Designing a minibinder against nicotinamide-nucleotide amidase

The target, nicotinamide-nucleotide amidase from Bacteroidota: MPSKLILDCSKTLKKRGLTIAFAESATAGRLASEFSLCPDSGGMLKGGLVCYDAQVKECVLGVDPGLIQQFTPESEEVTRELAFRLRDLISSDIQVAVTGLTTPGGSETPQKPVGTIFIHILIKDRSVAIRKVFEGSPEQIVLSAADLAAKTIMGELETM

The starting binder, 63 residues long: PPLVENPDPDLVGRTVLVYDLTLGRTREAEVVRVDDDGDVFFVWRGDDPNIPFMYDVDIYEAD

Here is the predicted structure of the unmutated complex.
């Protein structure tokens, strides 16, 4: 079952006639999957791309390799670019891009520990950039990121 | 400067100090939203106001 936040976000999107697409690195398709389990998900879910490997970010989404080299694949800057590039790939009203570190062995540092998630959300001509460190298992971190994305979308839509 | 404890919606419109990880220094920001978990959404002074940020870092009063 999707969380209450994801269910409520899906209802909000359908009520407003808005569509959503995902560019997912660390979450590896789990955000799109959780949204797909909502009632009548075809009314709002357009699709997404699992851009796990940096080469997929570069070759499929056209993210500049220099940007990835400068900031690492798990960064605010790369996550923002993923969201903008996704907008060009999949026609949708809302684009959600996620990178981060759910397990050891990546670009973690003391300032970017395992559990660090970057989210960038484009809603028409607005955007929101998020950095949050979650605790828990890799799955708990991924599901927490999904909930935060859903909550943030609803919060931003209330101000529009 | 004093730490902002237990942020709430009364903070919206006020200036706070936030550490900018990219620049490696503290900058002024305007609070634009606080959610029911106390997460603070802000826009940097001098940057595009259509790009709010939410960081899980300590937020400080500007004055």

The site combines a target strand, R126 to V133, with a helix face running from L148 to T159. Binder residues 50 to 56 lie along that strand and form backbone hydrogen bonds with it, while binder aspartates pair with the target's R131, K132 and K151. All the structures and binding effects here come from computation, not measurement. Each step mutates the best design so far, called the parent.

1. The binder's I51, in a loop, only grazes the target's S127. What's the likely effect of I51D? A gain in binding is predicted, and this becomes the parent. D51 also just brushes S127, but binder N50 now rests against target D125 and R126, while binder L21 and F53 lose touch with target R131 and E76, respectively. The benefit may be indirect, through how the loop settles.

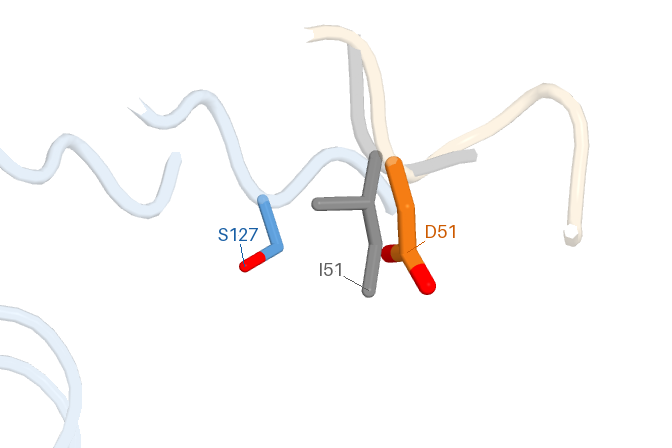
I51D, with the old side chain in gray, the new one in orange and the target's S127 in blue. The close-ups each come from a single predicted structure, whose polar contacts are dashed; the description keeps to bonds found in a majority of the models.

2. Binder loop residue T22 brushes target E77, while R33, on strand 2, lies against target G155 and forms a salt bridge with E156. How do T22R and R33F affect the thermodynamic favourability of binding? It is predicted to go down, so the parent stays. R22 pairs with target E76 and E77, but F33 finds no lasting contact, and binder D36 loses its bridge to target K151. The new charge pairs apparently fail to repay those lost.

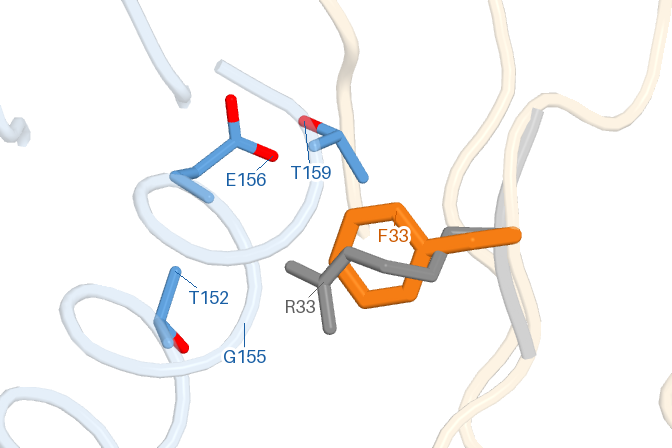
R33F beside target T152, G155, E156 and T159.

3. The binder's loop residue N50 touches target D125 and R126 and bonds to the S127 backbone. Its M54, on strand 4, pairs backbones with target A129 and R131 and nestles against I130, K132 and L148. Do N50Y and M54V make a better, worse or equivalent binder? A far worse one, by prediction, with no reliable bound structure. Valine may be too short to reach L148, though either mutation could be responsible.

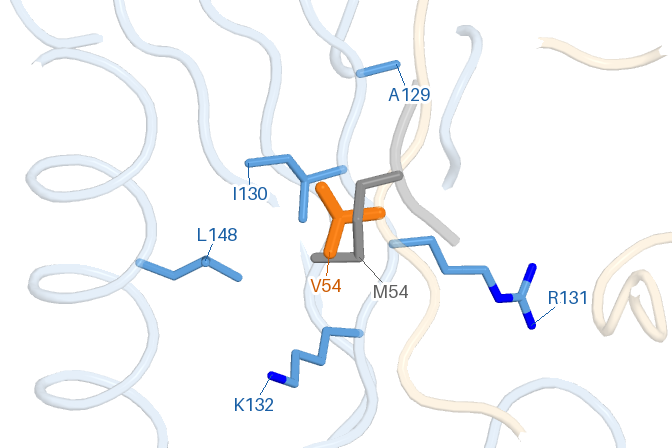
M54V among target A129, I130, R131, K132 and L148.

4. Binder F41, on strand 3, sits against target V128 and T152, so like M54 it spans the target's strand and helix. What's the likely effect of F41K with M54W? A large loss in binding is expected. The binder can no longer be placed with confidence. A charge at one greasy contact and extra bulk at the other are both plausible causes.

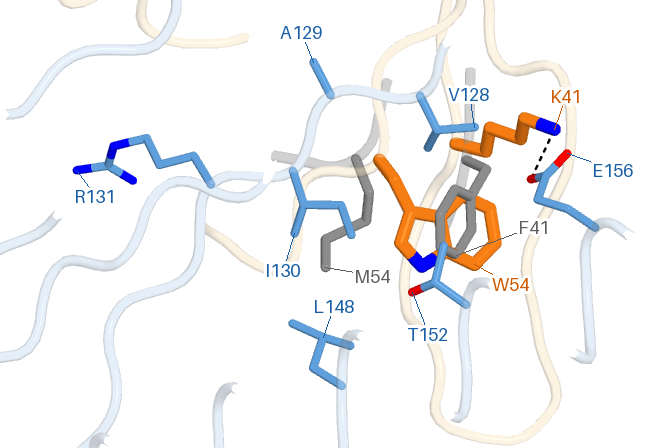
M54W and F41K near target V128, I130, L148 and T152.

5. Again, binder F41 covers target V128 and T152, and binder M54 meets target I130, K132 and L148. How does the favourability of binding respond to F41W with M54E? It is computed to fall steeply. No dependable complex emerges. Burying glutamate beside isoleucine and leucine should be costly, though the larger ring may also fit poorly.

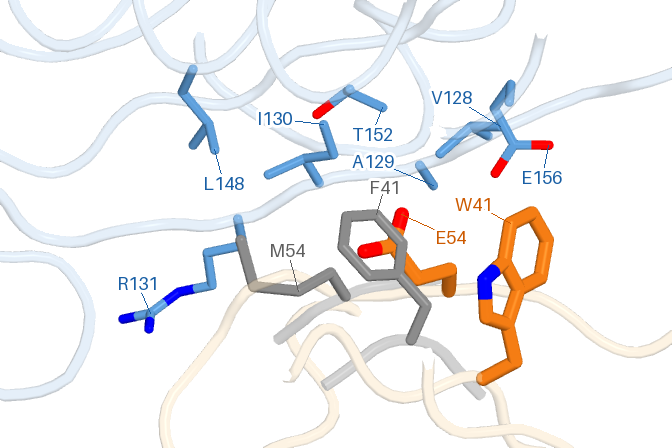
M54E and F41W near target V128, I130, L148 and T152.

6. On binder strand 4, F53 leans on target A129, while its neighbour M54 reaches target I130 and L148. Is the binder better, worse or equivalent with F53M and M54E? It is predicted to be far worse, and its position on the target is uncertain. Glutamate at 54 is common to this loss and the last, which casts suspicion on it without isolating it.

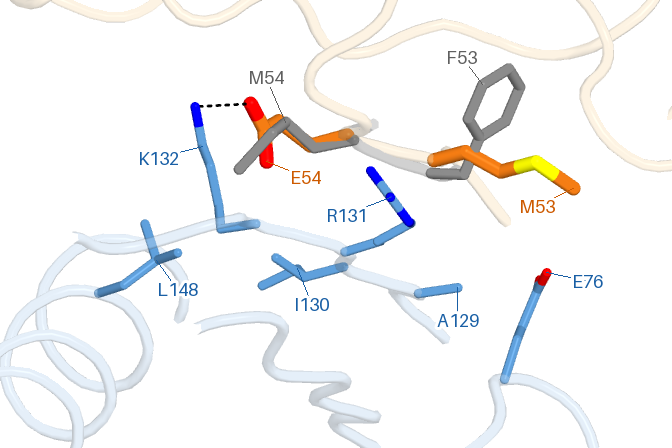
M54E and F53M with target E76, A129, I130 and L148.

7. Binder Y55, on strand 4, lies against target E76 and R131 and hydrogen-bonds to E76. What's the likely effect of Y55W? No real change is predicted, so the parent is kept. Tryptophan touches both residues without the hydrogen bond; binder L21 regains target R131, and binder D35 fits less closely against target K151. That hydrogen bond seems to contribute little.

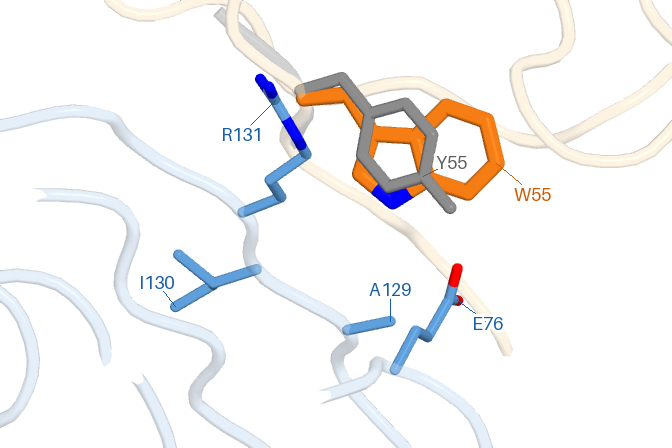
Y55W beside target E76, A129, I130 and R131.

8. The binder's R33 pairs with target E156, and its D39, on strand 3, with target K132. What do R33K and D39L do to the favourability of binding? It drops sharply in the prediction. K33 keeps the E156 bridge, but L39 only skims K132 and L148, and binder F41 and M54 lose target T152 and L148, respectively. Removing the charge at 39 is the likelier cause, though it is not tested alone.

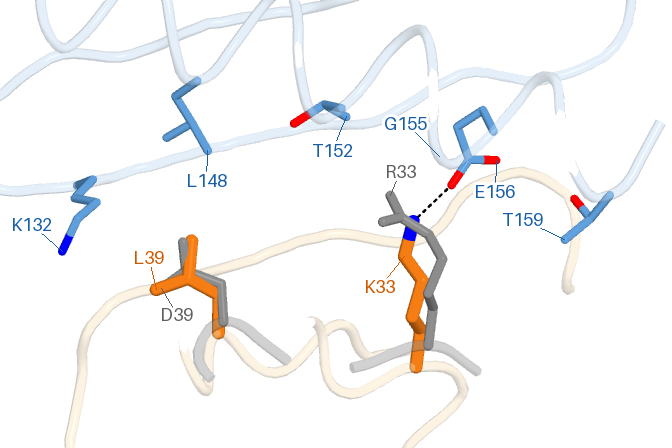
R33K and D39L with target K132, L148, G155 and E156.

9. Binder M54 contacts target I130, K132 and L148, and binder Y55 contacts target E76 and R131. Do M54Q and Y55D give a better, worse or equivalent binder? A much worse one is expected. Q54 keeps the backbone bonds and I130 but loses K132 and L148, while D55 gives up E76 and forms a salt bridge with R131. This suggests that strand pairing needs the support of a hydrophobic side chain at 54, although D55 may share the blame.

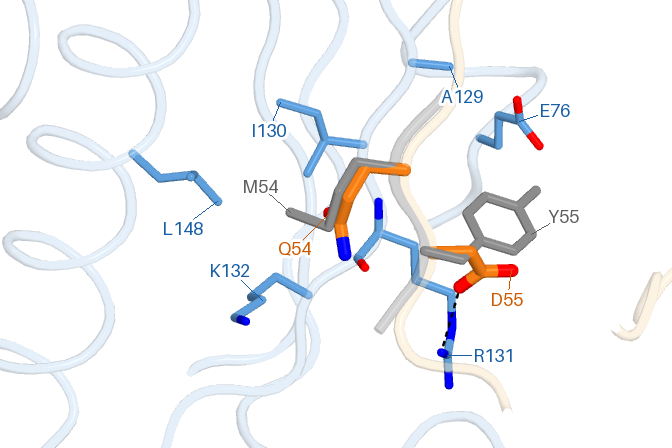
M54Q and Y55D with target E76, I130, R131, K132 and L148.

10. Binder D56, in the loop after strand 4, bonds to target R131 through both backbone and charge, touches K132 and hydrogen-bonds to the V133 backbone. What's the likely effect of D56L? A large loss in binding is predicted, with no trustworthy bound arrangement. Leucine branches much as aspartate does, so the missing carboxylate is the probable reason.

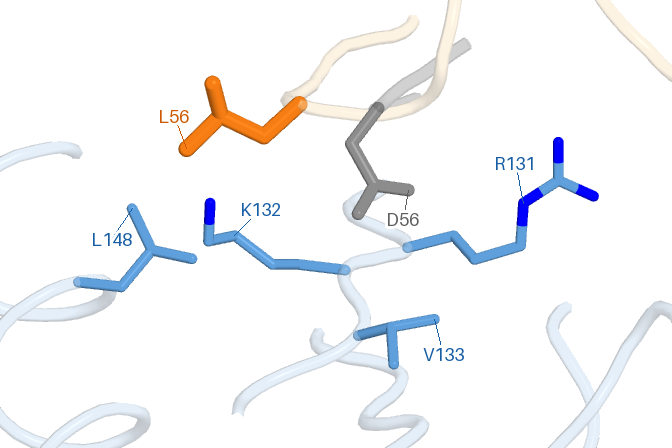
D56L beside target R131, K132, V133 and L148.

11. The parent still has D56 against target R131, K132 and V133. How is the favourability of binding affected by D56F? It is modelled to go far down. The binder again has no well-defined placement. Like leucine, phenylalanine offers neither a negative charge nor a side-chain oxygen for the V133 backbone, which may explain both results.

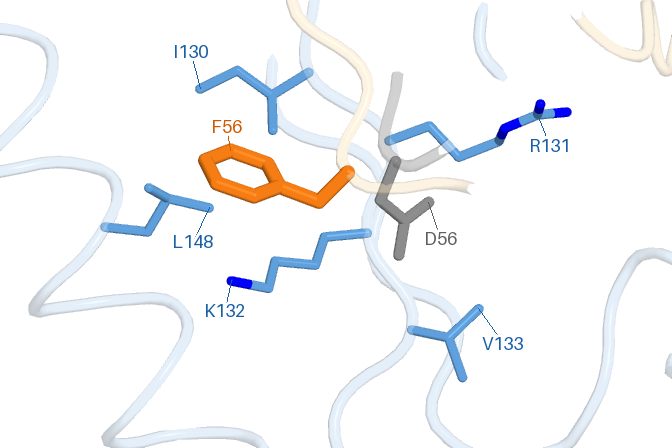
D56F beside target I130, R131, K132, V133 and L148.

12. Binder F41 lays its ring on target V128 and T152. Is the binder better, worse or equivalent with F41K alone? Far worse, as computed, and no convincing complex forms. This mutation is thus enough for a loss like that of step 4, presumably because a charged, flexible chain cannot replace a nonpolar ring here.

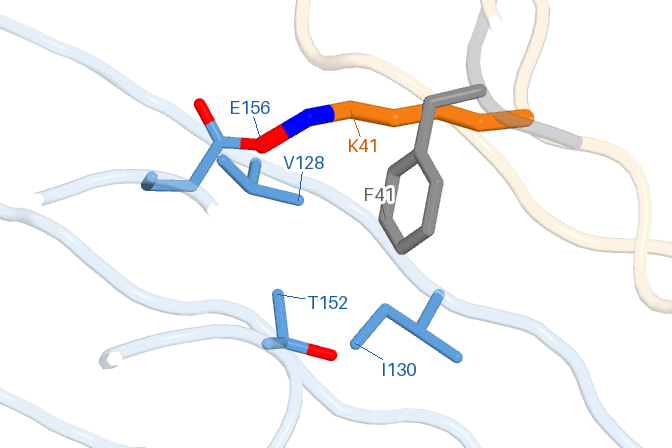
F41K near target V128, I130, T152 and E156.

13. Binder R33 meets the target helix at G155 and E156. What's the likely effect of R33Y? A loss in binding is expected. Tyrosine touches E156 and hydrogen-bonds to it, but the salt bridge is gone, as is the one between binder D36 and target K151. A neutral hydrogen bond appears a poor substitute for the charge pair.

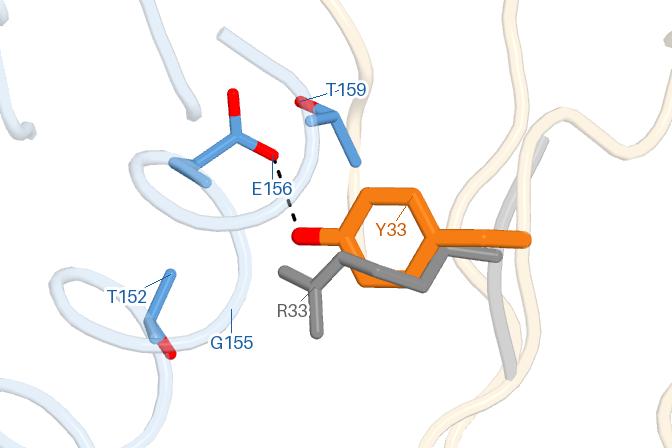
R33Y beside target T152, G155, E156 and T159.

14. Binder F53 rests on target A129, and binder Y55 on target E76 and R131. How do F53V and Y55E affect the favourability of binding? It is predicted to go up, and both mutations join I51D in the parent. V53 and E55 only graze A129 and R131, but binder L21 gains target R131 and binder F41 gains target I130. Smaller side chains may let the binder seat better, and glutamate may suit the positive charge of R131; neither mutation can be credited alone.

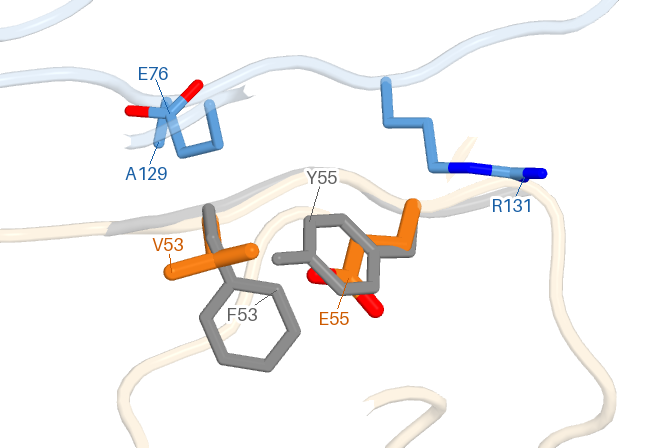
Y55E and F53V with target E76, A129 and R131.

15. In the new parent, N50 touches target D125 and bonds to the S127 backbone, while binder V53 skims target A129. Do N50R and V53L make a better, worse or equivalent binder? A worse one, by prediction. L53 sits more fully on A129, but R50 holds no stable contact. Releasing this end of the paired strand probably outweighs the added packing.

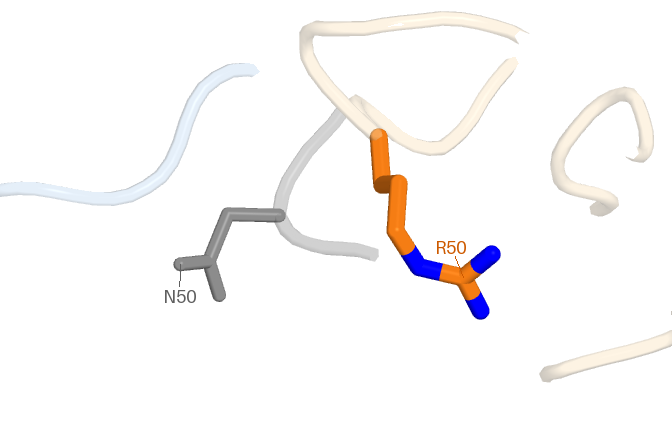
N50R, with the old binder laid onto the new pose and no target residue close enough to draw.

16. Binder loop residue D37 forms a salt bridge with target K151, and binder N50 engages target D125 and S127. What's the likely effect of D37Q with N50K? A loss in binding is predicted. K50 keeps those contacts and adds target R126, and binder D51 gains hydrogen bonds to S127, but Q37 hardly reaches K151. The lost charge pair is a plausible cause, though lysine may carry its own cost.

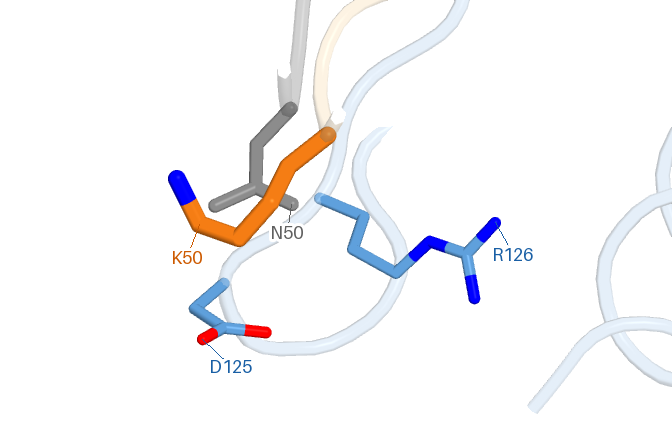
N50K beside target D125 and R126.

17. The binder's D35, on strand 2, lies against target K151 and pairs with its charge, while binder D39 pairs with target K132. How does the favourability of binding change with D35E and D39Q? It is computed to fall a long way. E35 still touches K151 and Q39 brushes K132 and L148, but both salt bridges vanish. A new bridge from binder D56 to K132 seems not to compensate. As in step 8, a large loss accompanies the removal of D39.

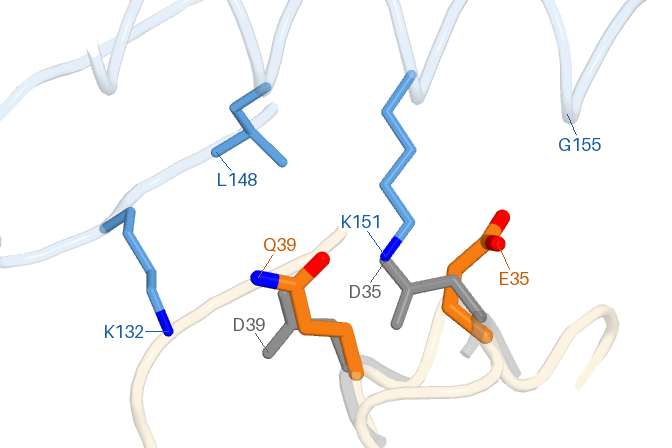
D35E and D39Q with target K132, L148, K151 and G155.

18. Binder R33 still touches target G155 and bridges to E156. Is the binder better, worse or equivalent with R33W? It is expected to be worse, so the parent stands. Tryptophan spreads over target T152, G155, E156 and T159 and hydrogen-bonds to E156. Together with the other aromatics tried here, this suggests that charge matters more than contact area at 33.

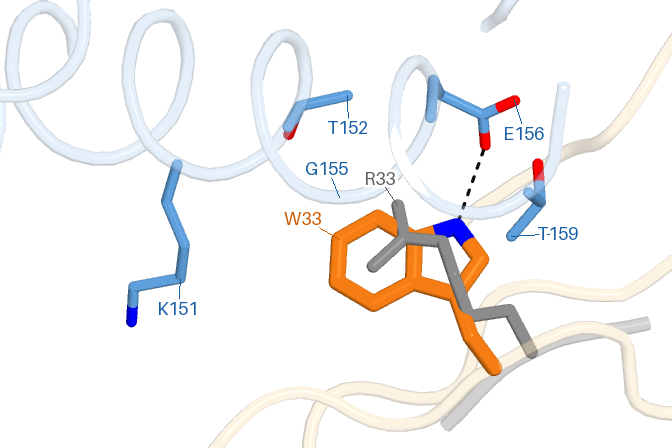
R33W beside target K151, T152, G155, E156 and T159.

The best design comes from step 14. It carries I51D, F53V and Y55E, has a confidently modelled interface, and is predicted to bind far better than the start.

Its sequence: PPLVENPDPDLVGRTVLVYDLTLGRTREAEVVRVDDDGDVFFVWRGDDPNDPVMEDVDIYEAD

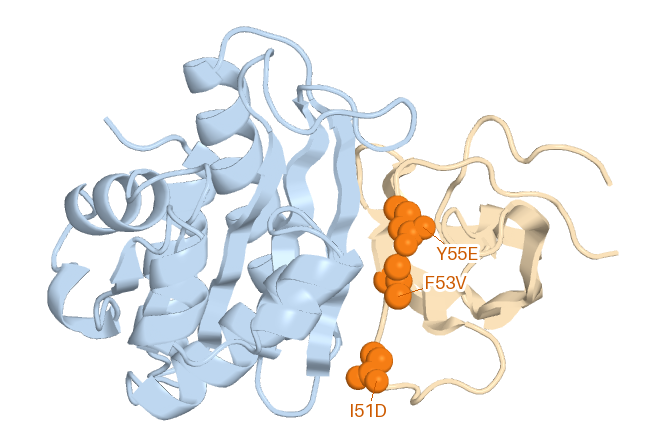
The whole final complex, with the target in pale blue, the binder in pale orange and the side chains that differ from the start as orange spheres.

So what does this target want? The predictions favour a binder whose backbone, at positions 50, 52, 54 and 56, pairs with target S127, A129 and R131. Between the target's strand and helix they favour hydrophobic side chains: binder F41 on target V128, I130 and T152, and binder M54 reaching target L148, although M54 is only ever changed alongside another residue. Around that core they favour matched charges, with binder D35, D36 and D37 at target K151, binder D39 at target K132, and binder R33 at target E156. Binder position 56 does best as an aspartate that can bond to the target's V133 backbone.

There is more freedom at binder positions 51, 53 and 55, where aspartate, valine and glutamate are favoured despite little direct contact. The changes to avoid, on these predictions, are a charge at 41, a polar replacement at 54, a hydrophobic side chain at 56, an aromatic at 33, and the loss of the aspartates that face the target's lysines.